# A minibinder for a Penicillium Srp40 C-terminal domain-containing protein

The target was an Srp40 C-terminal domain-containing protein from Penicillium, possibly a single domain of it.

Target sequence: MPKKGTNNEAMKAQTAARKAQQAAAGQPHWYTNNTVLTREENKISQATVQNQLREAPGPNQTTKTGYPHKYYNEDLGPDGRPLFRVRTNSSTTSYREYPVMSTGNTYNFDKKPKARPGPFRAITNQNKTFKGVISHDGKDGNANAGFFHRATEHRT

Starting binder: LSEENYDPLDYMTPEDMAEYREITHQPKLLRAIHPPAFNPFYDPETDPIGPPEEAERKYGAKYRALSAEEALAVFAELERERDELFQRVWRRVQ

In silico complex, binder last:
Amino acid sequence: MPKKGTNNEAMKAQTAARKAQQAAAGQPHWYTNNTVLTREENKISQATVQNQLREAPGPNQTTKTGYPHKYYNEDLGPDGRPLFRVRTNSSTTSYREYPVMSTGNTYNFDKKPKARPGPFRAITNQNKTFKGVISHDGKDGNANAGFFHRATEHRT
Amino acid sequence: LSEENYDPLDYMTPEDMAEYREITHQPKLLRAIHPPAFNPFYDPETDPIGPPEEAERKYGAKYRALSAEEALAVFAELERERDELFQRVWRRVQ
Repeated sequence: MPKKGTNNEAMKAQTAARKAQQAAAGQPHWYTNNTVLTREENKISQATVQNQLREAPGPNQTTKTGYPHKYYNEDLGPDGRPLFRVRTNSSTTSYREYPVMSTGNTYNFDKKPKARPGPFRAITNQNKTFKGVISHDGKDGNANAGFFHRATEHRT
Repeated sequence: LSEENYDPLDYMTPEDMAEYREITHQPKLLRAIHPPAFNPFYDPETDPIGPPEEAERKYGAKYRALSAEEALAVFAELERERDELFQRVWRRVQ
């Protein structure tokens, strides 16, 4: 049972829980794609995305894999629009992409040879603010190939 | 309408959208054809990027003939064209 009272730690815990509950109502619970991978590999939970992003390096940090790095927002959705909001000043393009792993451990950003990133990417701004999940379309049996699309969002 | 809440795509005519689509397909193709020029961490085993079939048909031969330096220059010009389109749309809706 959550504690009630004037304890700052208890109030902080309640506030974090309420914010998480409100975010879940406005955020997807999980994401899917239709790549050539198995059903288990073709979905990833919001919790997994957030946990792996927490472990990711800063959006401008140099790493052995080059991730995270600039996402150009040049993939088009079915409506012909880019997947994320367009910025009017392209010199301040703020998006970054980071691999999020649907199975196994968090992406090993500091490894040579470069770890295979799979199809899913978390997209953030330059301050690591989460913006959404995209996936490669897959091509010729390679799940990490082809253009990106927004992962299908499930909010139940 | 403030610039903070403005998305030029919301105010594009069908003609603007057609121009935007033509401008936008080409930078992705350039980066797919000349990957090391745009990504120093490019690894063909982990970063395979295939161009879309339509863009490859339209622009593939042209862009494969470019040097890396020429591809970067064309990419920069396409970015300027996109920014000019965005500015034309912004000026129209003010």

Every structure and binding outcome here was predicted by computation, not measured.

## The binder's loops and first helix

L9F+P48Q+G50I greatly weakened predicted binding relative to the starting design, our first reference. Binder Leu9 had rested against target Pro82 and Val86, and binder Pro48 against target Asn144 and Ala145. The variant could not be placed reliably, so the responsible substitution remained unknown.

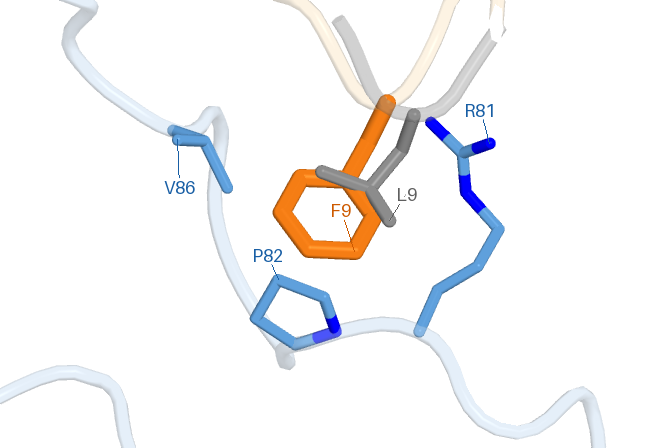
L9F overlaid on the reference pose near target Arg81, Pro82 and Val86, with the old side chain gray, the new orange and the target blue, as in all close-ups. Here and below, any dashes link polar atoms that lie close in one sampled model; the discussion ignores those that don't recur across predictions.

Carrying T46D, the binder was predicted to attach about as firmly. The new aspartate formed a salt bridge with target Arg116, but the backbone hydrogen bond to target Asn144 disappeared, as did binder Asp47's bridge to target Lys114. These changes may have canceled out.

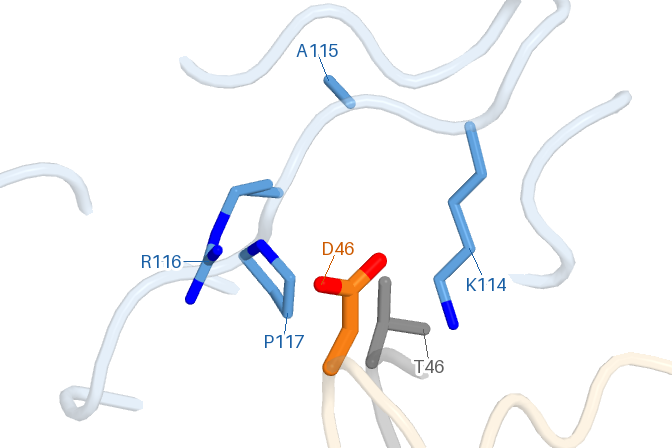
T46D near target Lys114, Arg116 and Pro117, with the reference overlaid on the new pose.

With R21N+P27E+R31Q+P51H, modelled affinity held. Binder position 31 traded its salt bridge with target Glu74 for a hydrogen bond, and the new Glu27 brought a like charge close to that same glutamate. Binder Arg82 picked up a bridge to it, perhaps compensating.

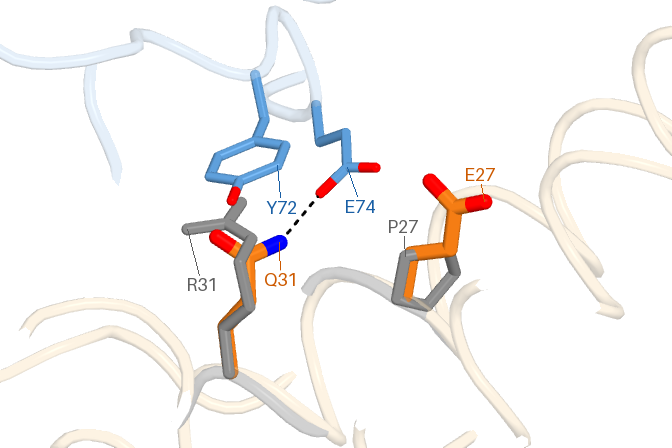
R31Q and P27E near target Tyr72 and Glu74, with the reference overlaid on the new pose.

## The loop facing target Gly66

Y20T+K28D+F41Q+R82K sharply weakened predicted binding, leaving no dependable model of the complex. It removed the binder's Tyr20 ring from target Pro82 and its Phe41 ring from target Lys64, Thr65 and Gly66. It also put an acid where binder Lys28 had paired with target Asp75. Repulsion there was plausible, but could not be separated from the other changes.

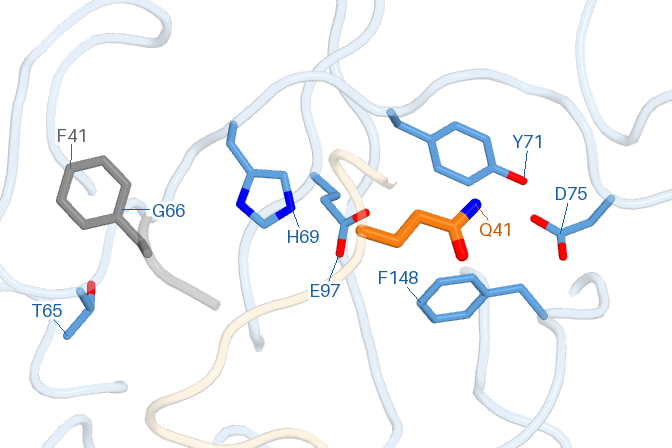
F41Q overlaid on the reference pose, with target residues including Thr65, Gly66 and His69.

Carrying F41H alone, the binder was expected to hold on with similar firmness. Histidine stayed against target Thr65 and Gly66, kept the backbone hydrogen bond to target Lys114 and added a bond to the backbone of target Lys64. A more polar ring apparently served equally well.

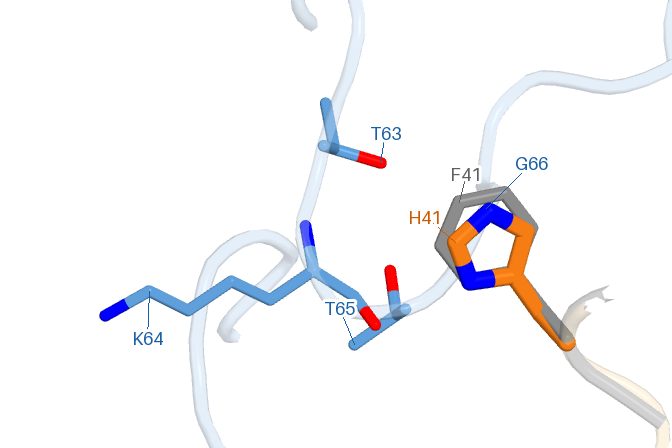
F41H beside target Thr63 through Gly66, with the reference overlaid on the new pose.

As a result of F41G, predicted affinity increased, and this variant became the reference. Glycine gave up the ring's contacts but kept the backbone bond to target Lys114. Elsewhere, binder Phe38 gained a backbone hydrogen bond to target Tyr72, and binder Arg21 met target Leu76. With no side chain at 41, the loop may have settled more comfortably than either ring allowed.

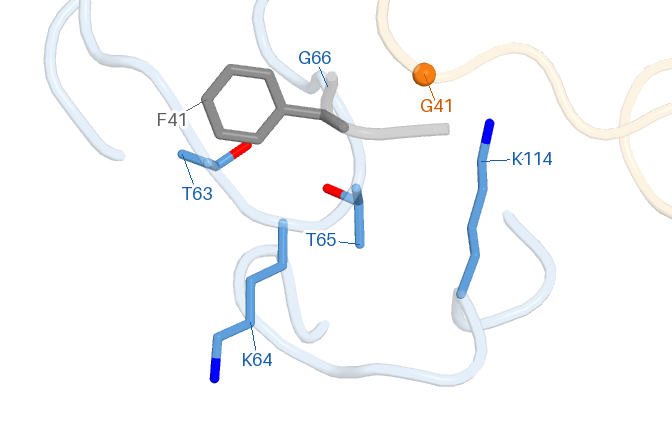
F41G with target Thr63 through Gly66 and Lys114.

## Around target Tyr72 and Glu74

K28H+N39Y+P51K+F75R improved predicted binding and was carried forward. Binder Tyr39 lay against target His69 and Tyr72, where asparagine had only grazed His69. Binder Arg75 kept phenylalanine's contact with target Tyr72 and added a salt bridge to target Glu74. Binder His28 stayed on target Phe147 but lost lysine's bridge to target Asp75, while position 51 remained peripheral. The added ring and charge pair were plausible contributors, though neither was tested alone.

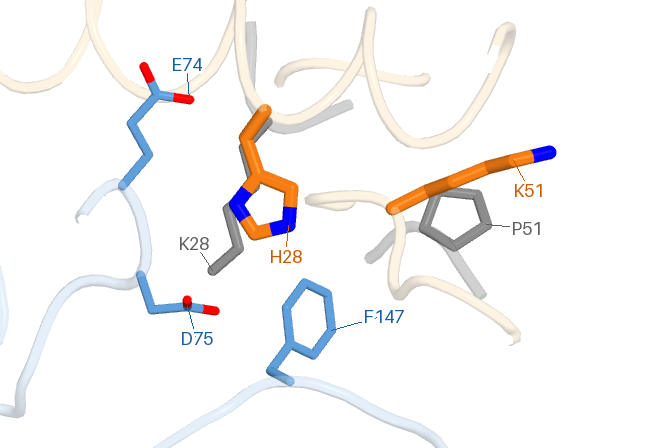
K28H and P51K near target Glu74, Asp75 and Phe147.

Carrying T24V, the binder was predicted to attach about as firmly as the new reference. Replacing threonine's hydroxyl with a methyl kept the contact with target Glu74 and added target Leu76, but this hydrophobic contact brought no clear benefit.

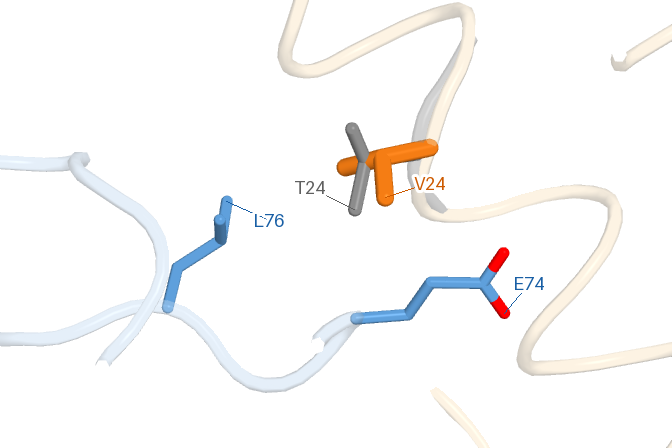
T24V beside target Glu74 and Leu76.

With T24I+F38D+K51R, computed affinity fell steeply. Binder Ile24 reached the same residues as valine had, and position 51 still only brushed target Phe147. Binder Asp38, however, lost phenylalanine's close contact and backbone hydrogen bond with target Tyr72, and its neighbor Tyr39 also left that ring. This made F38D the leading suspect.

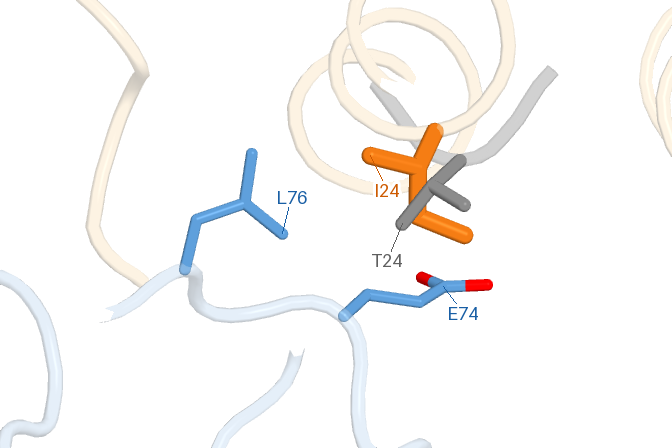
T24I beside target Glu74 and Leu76.

H28E weakened predicted binding. The glutamate still touched target Phe147, but placed a negative charge near target Asp75. Repulsion was the likely cause, consistent with the earlier variant containing K28D.

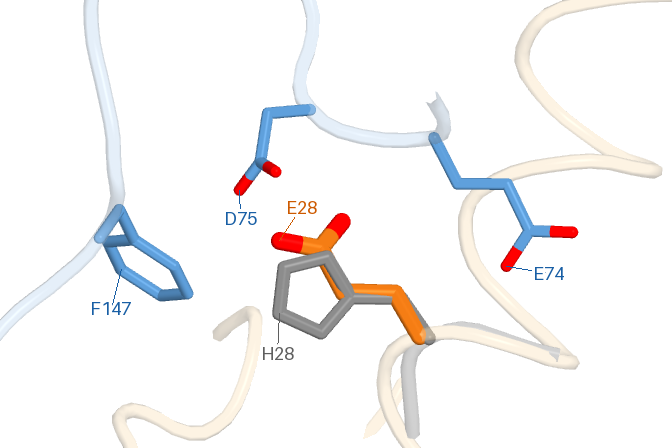
H28E near target Glu74, Asp75 and Phe147.

Carrying E79D, the binder was expected to attach with roughly equal firmness. Binder Glu79 had made no lasting contact, while the aspartate sat near target Glu74. This pairing of like charges seemed tolerable.

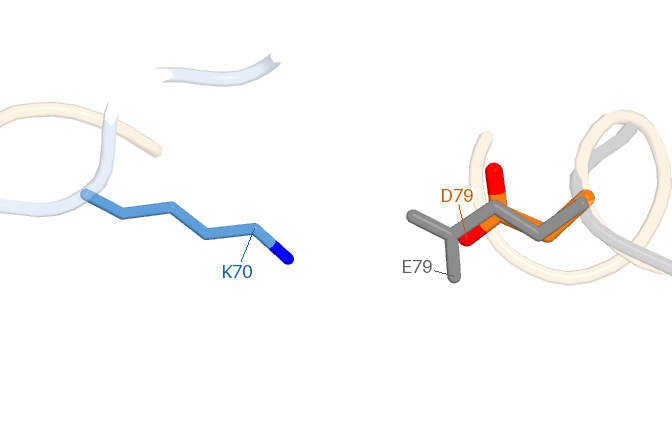
E79D shown with target Lys70.

## The N-terminal segment and the loop facing target Lys114

As a result of E4W+P40T+D47Y, modelled affinity decreased. Binder position 4 lost its backbone hydrogen bond to target Arg85, and position 40 drew away from target Gly66 and His69. Binder Tyr47 found hydrogen bonds to target His69 and Glu97, but gave up aspartate's salt bridge with target Lys114. The new contacts apparently did not repay the combined losses.

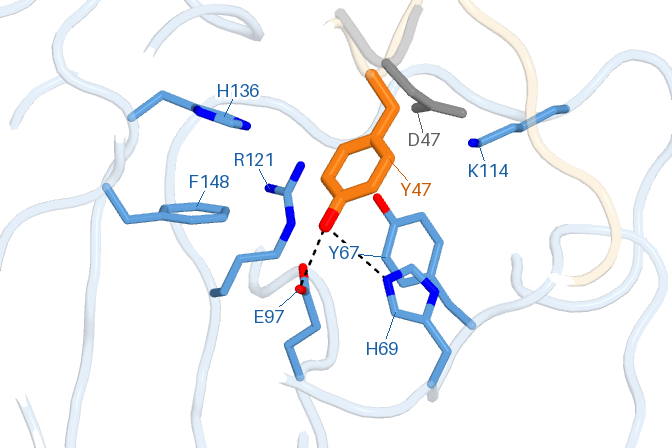
D47Y among target residues including His69, Glu97, Lys114 and Phe148.

T24V+P27A+P48E improved predicted binding and became the reference. Binder Glu48 kept proline's contact with target Ala145, added a salt bridge to target Lys139 and formed a backbone hydrogen bond with target Gly146. Unlike proline, glutamate has a backbone NH to donate. Binder Val24 again reached target Leu76, while Ala27 drew back from target Glu74. Since T24V alone had been neutral, P48E was the most plausible contributor, though P27A could not be excluded.

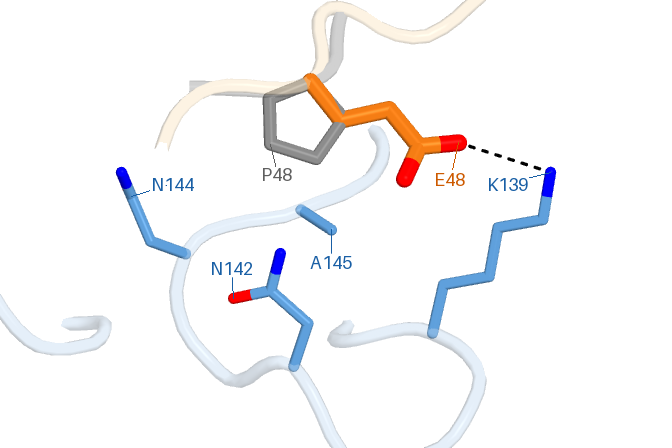
P48E near target Lys139, Asn142, Asn144 and Ala145.

Carrying Y6D+D7Q+T46N, the binder was predicted to attach about as firmly. Binder position 6 left target Thr88, and position 7 lost its salt bridge to target Arg81 but kept its hydrogen bond to the backbone of target Val86. Possibly offsetting this, binder Asn46 bonded to target Arg116 and binder Trp90 met target Thr88.

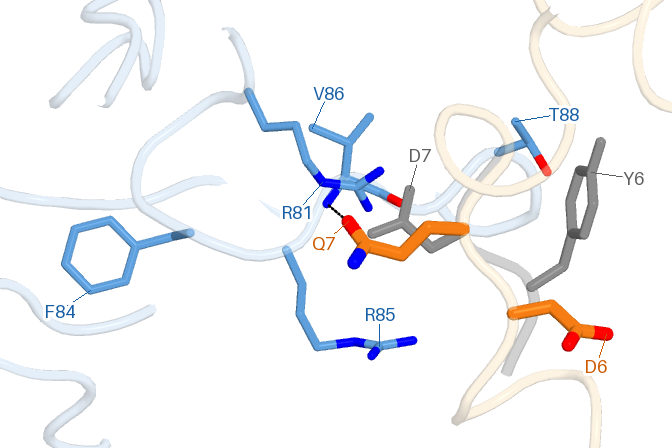
D7Q and Y6D near target Arg81, Arg85, Val86 and Thr88.

With D47G+E48V+K51E, predicted affinity dropped sharply. The binder lost its salt bridges to target Lys114 and Lys139, although Val48 retained the backbone bond to target Gly146. Binder Phe38 and Tyr39 also lost interactions with target Tyr72. Removing the neighboring acids may have loosened the whole loop, while position 51 still made little contact.

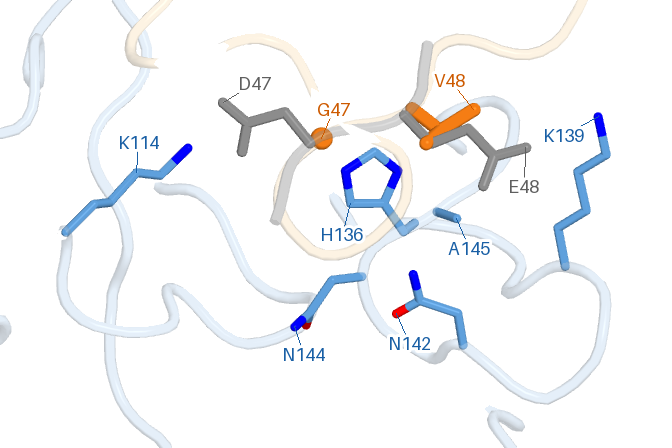
E48V and D47G near target residues including Lys114, Lys139 and Asn144.

## The first helix at target Leu76

V24F left predicted binding essentially unchanged, so the binder kept Val24. The ring extended valine's contacts with target Glu74 and Leu76 to Asp75 and Pro82, while binder Arg21 lost touch with target Leu76. As with T24V, covering more surface here brought no clear gain.

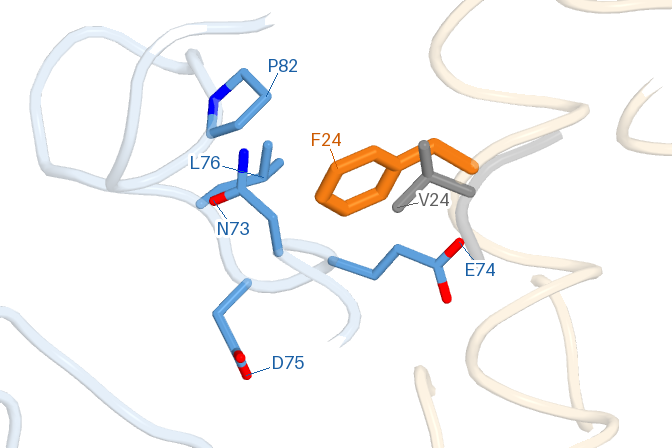
V24F near target Glu74, Asp75, Leu76 and Pro82.

## The whole interface

The best design carried T24V+P27A+K28H+N39Y+F41G+P48E+P51K+F75R. It was predicted to bind far better than the start, with a confidently modelled interface.

Final binder: LSEENYDPLDYMTPEDMAEYREIVHQAHLLRAIHPPAFYPGYDPETDEIGKPEEAERKYGAKYRALSAEEALAVRAELERERDELFQRVWRRVQ

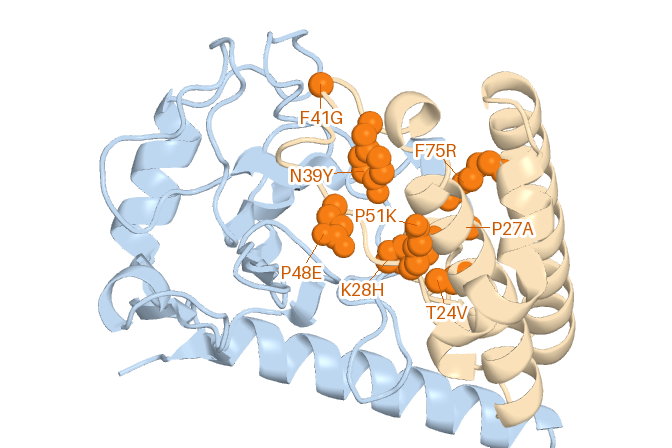
The final complex, with the target pale blue, the binder pale orange and side chains that differ from the start as orange spheres.

The predictions favored matching the target's local charge. Acids at binder positions 47 and 48 faced target Lys114 and Lys139, while arginines at 31 and 75 faced target Glu74. Aromatic rings at binder positions 38 and 39 suited target Tyr72, followed by proline at 40 against target Gly66 and His69. Most of these preferences came from combined substitutions. The clearest single gain was glycine at 41, which outperformed phenylalanine.

Near the binder's N-terminus, the models placed Leu9 against target Pro82 and Val86, and Asp7 and Asp10 beside target Arg81, although Asp7 appeared replaceable. Binder positions 24, 46 and 79 tolerated change.

The predictions argued against an acid at binder position 28, where histidine fitted against target Phe147. More tentatively, they also argued against replacing the ring at 38 with aspartate or stripping the negative charge from 47 and 48.